The binder covers a surface made mostly of loops, with a few helix and strand residues alongside, on a serine aminopeptidase S33 domain-containing protein from a Deltaproteobacteria bacterium. Exposed leucines and aromatic rings lie there among glycines and charged side chains. Every structure and binding effect described here is predicted by computation, not measured.

The target's sequence: MDRVEFKSGELRLEGSIDWPSGRAPYPSGLIAHPHPLFGGTMDNNVVYALRDALVDSGYLALRFNFRGVGKSQGQYGEIFGEAQDVISAERFLKSLEYVNPEKIVACGYSFGGLAILYAMANGLKPSALILVSPMLPERGLEKDEIIQKILPLKIPTLILAGGKDQFFRPQLYKPLIPENKNLSKLLLQKSADHLWLGLEREIINSVQEFLKTI

The starting binder, a 91-residue minibinder: MKKYYVEARVGDYYLYGEIREVEFKGKTYLQPVIMFKDLSLPEDDSDRERIYGVMPPPTDLEEAKRAMVEVAEAVVKTKLGLDLKLEVVEE

Here is the predicted structure of the unmutated complex.
Amino acid sequence: MDRVEFKSGELRLEGSIDWPSGRAPYPSGLIAHPHPLFGGTMDNNVVYALRDALVDSGYLALRFNFRGVGKSQGQYGEIFGEAQDVISAERFLKSLEYVNPEKIVACGYSFGGLAILYAMANGLKPSALILVSPMLPERGLEKDEIIQKILPLKIPTLILAGGKDQFFRPQLYKPLIPENKNLSKLLLQKSADHLWLGLEREIINSVQEFLKTI
Amino acid sequence: MKKYYVEARVGDYYLYGEIREVEFKGKTYLQPVIMFKDLSLPEDDSDRERIYGVMPPPTDLEEAKRAMVEVAEAVVKTKLGLDLKLEVVEE
């Protein structure tokens, strides 16, 4: 694990790189954490599960704190600032000579998932997308004027949904699934609530299997 | 707001949970946040700490206390295999 810092506009954001085994250049993943105002940080249990899945699959993993979280400068950006932070995290990964710039996966949990979707609407182009219980826009995916522009998604996409999650029901994620279903999976973990406590291994296993297919 | 927390230590493992007051869109939430640490690891070790939240964030104090305790006990059970009973401390 190496501590890093990168720019998002004028802001300095803190992050951490975890190294896989194997030889550079590495495929890599960025990991967007849950809601900044409600205790979300790069030290969240699901964020670490995503890190473990990436590293165990030979991916360099970047965890980072959104603006106004931990040592990251700035303040809560009402989702749109955080979408810029995701774009800046990808730019940082692409600047590393030991990273393959053509193989960067975007991973997000809850709020972090929504931040990635807004980032994609603003030019982020990851090689694949991994979403764990992603937060949805207030009017839903197909009625949100920004997100609807990137639907249907055209990249490999994994969505993990909790069967006991009372807010983000699996059927609400269907518009994210690309028309070519061989590229993407919506997987339901029947016993998971929004926290995934005690089910982090199921996240790791599902993500590892998905990464083998891309 | 008064401080409400749970705390436990089992060998080199430390658990701490607290309730944070969060103002959001004109409403006050009482957000439980639970931290689990392995104190045998260096402070900069990525396996030293895990943070857990509660969703939805409660707005009622007694609900927030119950949620904090429930998640904290579940973390201890998951990480250590122990059925530890925790009680809220008020300061």

Each variant makes one or more replacements in the template, the best design so far, and is compared with it.

Is predicted binding better after V22S, which replaces a valine in the binder's second strand that rests against the target's Leu37 and Phe38? No, it is far worse. Serine only grazes Leu37, and the binder's Phe24 also loses its contact with Phe38. A small polar side chain probably leaves this greasy patch poorly covered.

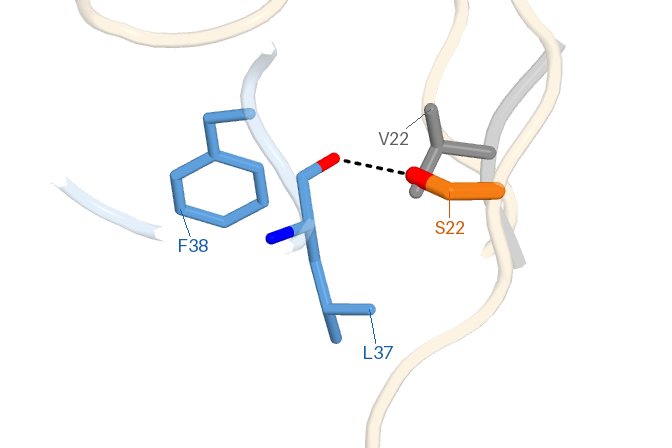
V22S beside the target's Leu37 and Phe38, with the old side chain gray, the new one orange and target residues blue. Here and below, any dashes link polar atoms that lie close in one sampled model; the description keeps to bonds found in a majority of the models.

The binder's Arg50, in the fourth strand, lies against the target's Tyr48 and near the like-charged Arg51, while its Ala74, in the helix, touches the target's Leu197. Would the R50P+A74K variant be expected to bind less well than the template? Yes, far less well, and it cannot be placed reliably on the target. Proline lacks a backbone NH and could distort the strand just where it pairs with the target, though this variant alone cannot separate the replacements.

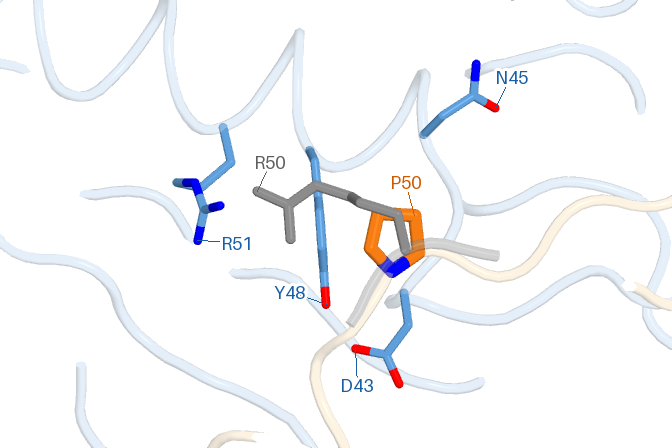
R50P with the target's Asp43, Asn45, Tyr48 and Arg51.

Taken alone, A74K puts a long, charged side chain where alanine meets the target's Leu197. Is its effect on predicted affinity enhancing, neutral or detrimental? Neutral. Lysine keeps the contact, probably through its hydrocarbon stem. This points to the proline as the likely trouble in the preceding pair.

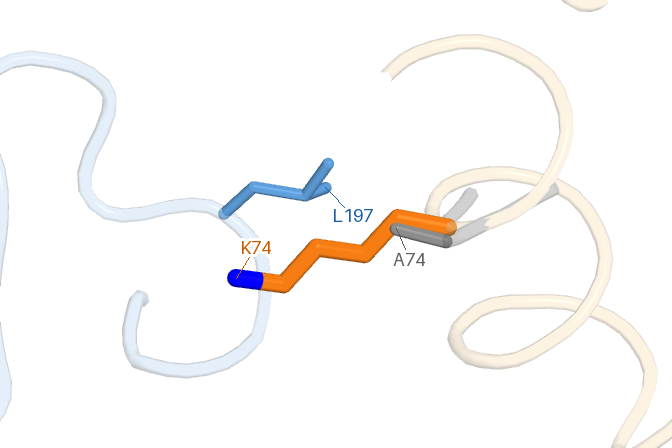
A74K next to the target's Leu197.

Ser46, in a binder loop, touches the target's Met1 and hydrogen-bonds to Tyr48 and Arg51, while Met55, in another binder loop, leans on the target's His194. Is modelled binding better after S46E+M55Y? No, it is much worse, with no dependable bound arrangement. Both new side chains are bulkier and may crowd their sites, but the blame cannot be assigned to either.

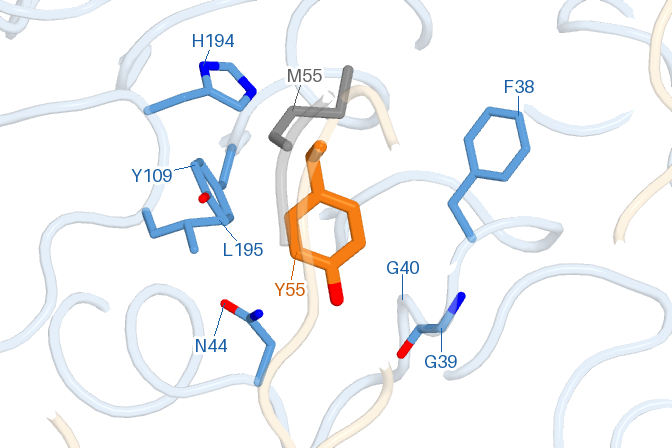
M55Y among target residues including Phe38, Tyr109, His194 and Leu195.

Would the S46P variant, which changes only that serine with its hydrogen bonds to the target's Tyr48 and Arg51, be predicted to bind less well? Yes, far less well. Its position on the target is uncertain, so no new contacts can be described. Proline removes the hydroxyl and restricts the backbone, and either change could undo the loop's hydrogen bonding.

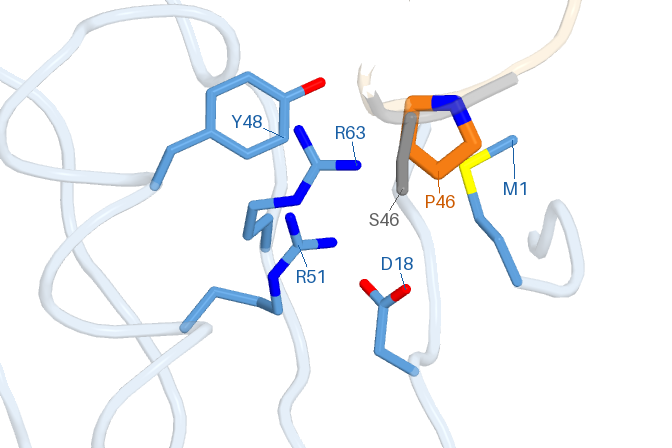
S46P, with the variant laid onto the earlier design's pose, near the target's Met1, Asp18, Tyr48, Arg51 and Arg63.

P57I replaces a binder loop proline that sits against the target's Phe38. Does its computed effect on affinity count as enhancing, neutral or detrimental? Detrimental. Isoleucine still reaches Phe38, but contacts along the binder's helix shift: Val71 meets the target's Leu195, and Thr78 meets Leu197 while Ala74 loses it. Proline may hold the loop in a shape that another nonpolar residue cannot maintain.

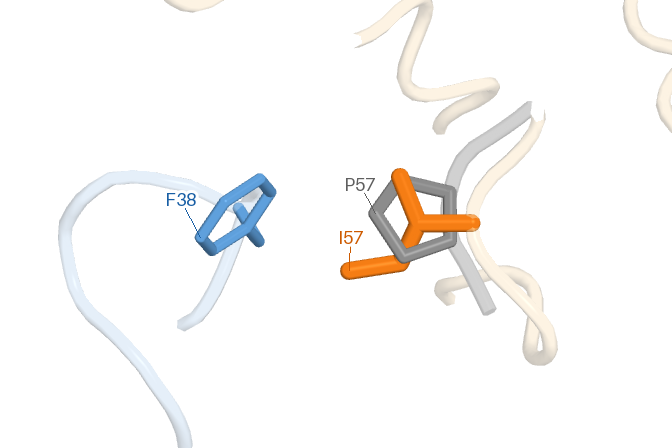
P57I beside the target's Phe38.

Does predicted binding improve after P57M, which offers the target's Phe38 a flexible side chain in place of the same proline? No, it is worse. Methionine keeps the Phe38 contact, while the binder's Ser46 loses touch with the target's Met1. Both replacements at position 57 reach the ring and still do worse, suggesting that proline's rigidity matters.

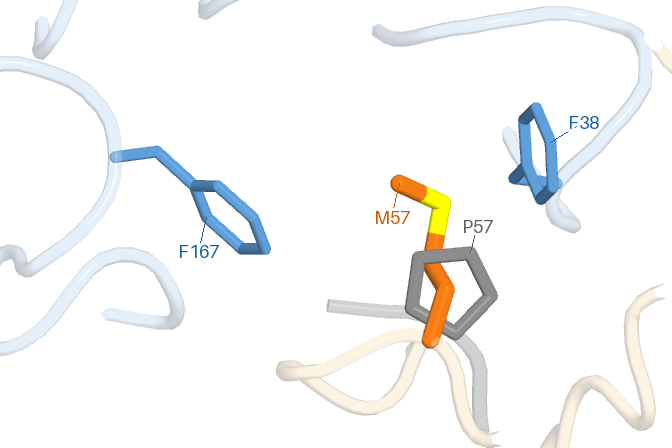
P57M with the target's Phe38 and Phe167.

In the same binder loop, Met55 contacts the target's His194 and Pro56 contacts Phe167. Should the M55S+P56Y variant bind less well in the model? Yes, by a wide margin, and no trustworthy complex emerges. Shortening the methionine may leave a gap, and removing the proline may loosen the loop, but their effects are entangled here.

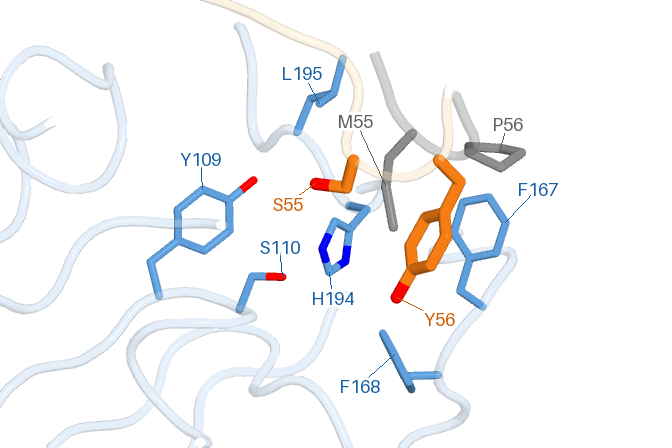
M55S+P56Y near target residues including Phe167, Phe168, His194 and Leu195.

How should M55N, which by itself swaps the methionine against the target's His194 for a shorter amide, be classed for predicted affinity: enhancing, neutral or detrimental? Strongly detrimental. Again the binder has no reliable placement. The site probably needs methionine's flexible, nonpolar reach, which would also fit the poor showing of the pairs containing tyrosine or serine here.

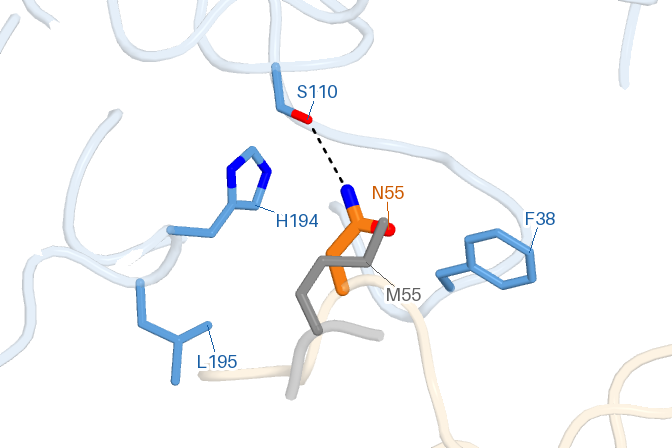
M55N with the target's Phe38, Ser110, His194 and Leu195.

The binder's Ile51, in the fourth strand, forms backbone-to-backbone hydrogen bonds with the target's Asp43 and Asn45 and rests against Asp43, while its Pro56 touches Phe167. Is binding expected to be better after I51N+P56F? No, it is worse. Asn51 keeps the bond to Asp43 but loses the packing and the bond to Asn45. Phe56 reaches the target's Phe167 and Phe168, and the binder's Met55 gains Met135 and Phe168. At the target's Phe38, the binder's Gln31 gains a hydrogen bond to the backbone and Tyr29 loses contact. Weaker strand pairing may outweigh the additions, although neither replacement is isolated.

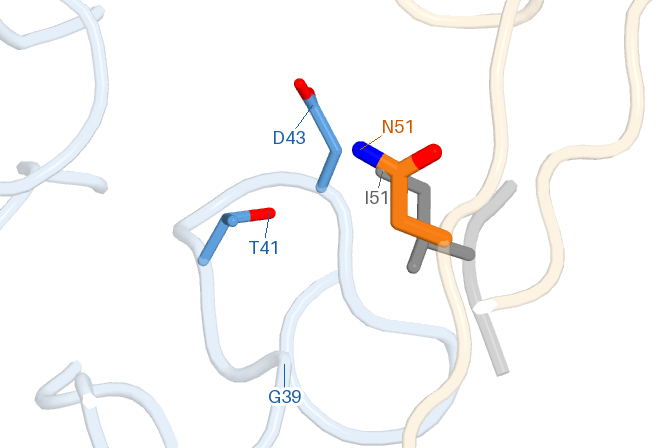
I51N beside the target's Gly39, Thr41 and Asp43.

Would P56V, changing only the proline against the target's Phe167, give a variant predicted to bind less well? Yes, much less well. Valine retains that contact, and the binder's Met55 gains the target's Phe168. Farther away, the binder's Glu49 moves off the like-charged Asp43, but Ile51 loses its backbone bond to the target's Asn45. Removing this proline may disturb how the preceding strand lies on the target.

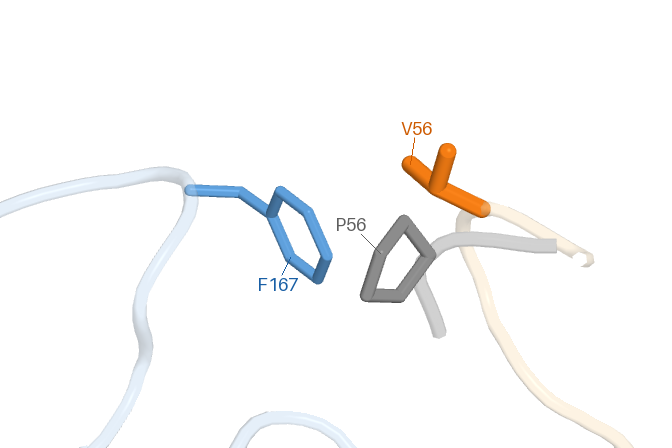
P56V next to the target's Phe167.

G53I adds a branched side chain to the binder's fourth strand, where glycine only brushes the target's Leu195. Is the modelled effect on affinity enhancing, neutral or detrimental? Enhancing. Isoleucine settles against the target's Pro34 and Gly39, and the binder's Tyr52 and Val71 both gain contact with Leu195. It probably fills space that glycine leaves empty, and isoleucine also suits a strand backbone. This variant becomes the template.

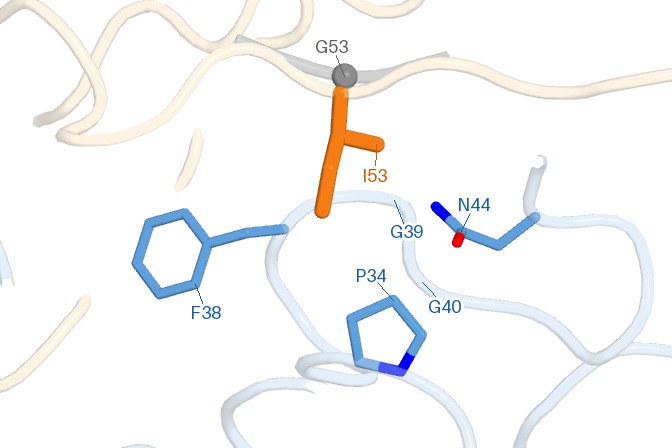
G53I among the target's Pro34, Phe38, Gly39, Gly40 and Asn44.

In the binder's second strand, Arg20 skims the target's Gly39, and Val22 covers Leu37 and Phe38. Is predicted binding better after R20Y+V22I? Not better; it is about the same. Tyr20 makes no lasting contact with the target, and Ile22 holds Phe38 but not Leu37. Unlike the earlier serine, isoleucine plausibly keeps enough nonpolar bulk here, though the replacements could offset each other. Neither is kept.

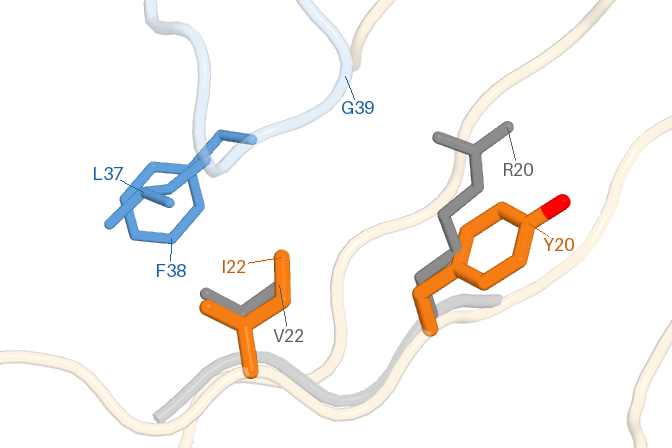
R20Y+V22I with the target's Leu37, Phe38 and Gly39.

Asp44, in a binder loop, has only glancing contact with the target's Met1 and Arg3. Would the D44L variant be expected to bind less well than the template? No, about as well. Leucine is just as loosely associated with those residues, so the position seems too peripheral for its charge to matter much. The aspartate stays.

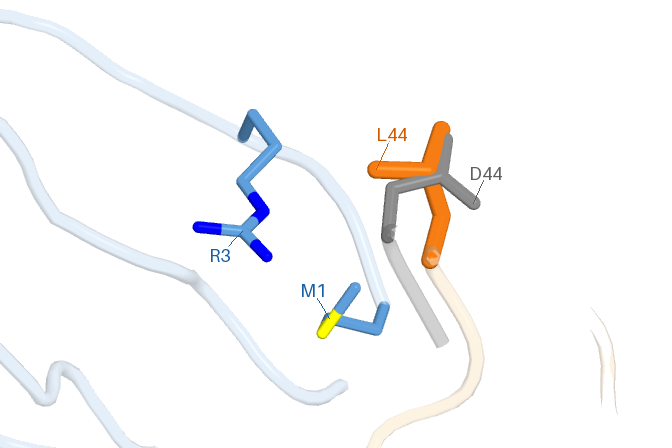
D44L near the target's Met1 and Arg3.

The binder's Phe24, in the second strand, lies against the target's Leu37, Phe38 and Tyr76, and its Gln31, in the third, also meets Phe38. Is F24H+Q31S enhancing, neutral or detrimental for computed affinity? Enhancing. Histidine and serine keep those partners. The binder's Val33 now touches the target's Gly39, Ile51 gains a backbone hydrogen bond to Asn44, and Met55 trades Phe167 for Phe38, while Ser46 loses Met1. Smaller side chains may let the sheet sit closer to the target's loop, but neither replacement can be credited alone. Both join G53I in the template.

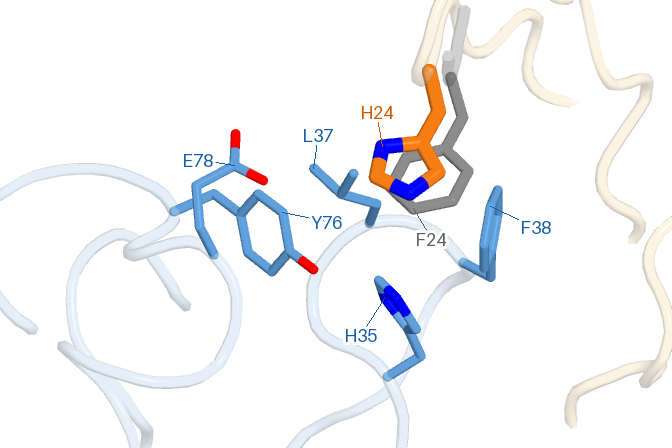
F24H with the target's His35, Leu37, Phe38, Tyr76 and Glu78.

Is predicted binding better after S31M, which lengthens the binder's new serine against the target's Phe38? No, it is far worse. Methionine still touches Phe38, and the binder's Met55 regains Phe167, but Val33 loses the target's Gly39 and Ile51 loses its bond to Asn44. A long side chain, like the original glutamine, may prop the sheet away from the loop. Ser31 stays.

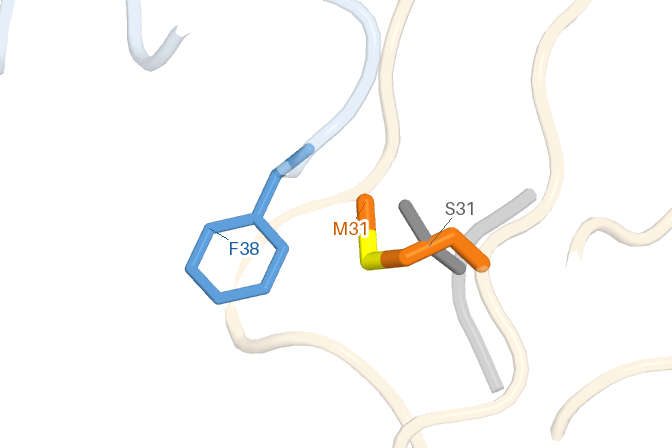
S31M beside the target's Phe38.

The best design overall carries F24H+Q31S+G53I. It is predicted to bind far better than the starting binder, and its interface is modelled with confidence.

Its sequence: MKKYYVEARVGDYYLYGEIREVEHKGKTYLSPVIMFKDLSLPEDDSDRERIYIVMPPPTDLEEAKRAMVEVAEAVVKTKLGLDLKLEVVEE

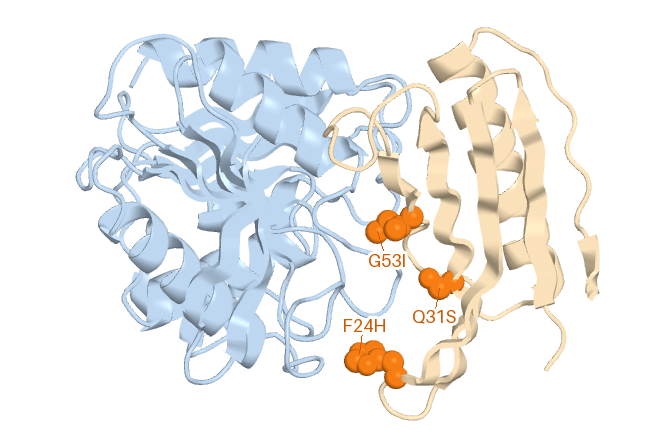
The whole final complex, with the target pale blue, the binder pale orange and the side chains that differ from the start as orange spheres.

The predictions favor a binder that closely surrounds the target's Leu37 and Phe38, with a branched nonpolar residue at binder position 22, a ring at 24 and a small side chain at 31, where serine accompanies His24. They favor the binder's Ile51 pairing its backbone with the target's Asp43 and Asn45, and Ile53 filling the space by Pro34 and Gly39. In the binder's loops, they favor Ser46 for hydrogen bonds to the target's Tyr48 and Arg51, Met55 against His194, and prolines at 56 and 57 against Phe167 and Phe38. The binder's Tyr52 and helix cover the target's Leu197, with the helix also reaching Leu195, and positions 44 and 74 tolerate the replacements tried.

The predictions argue against small polar residues at binder positions 22 and 55, methionine at 31, proline at 46 and probably at 50, and removal of the proline at 56 or 57. Nonpolar bulk is favored where there appears to be room for it, provided the loop shapes and backbone hydrogen bonds survive.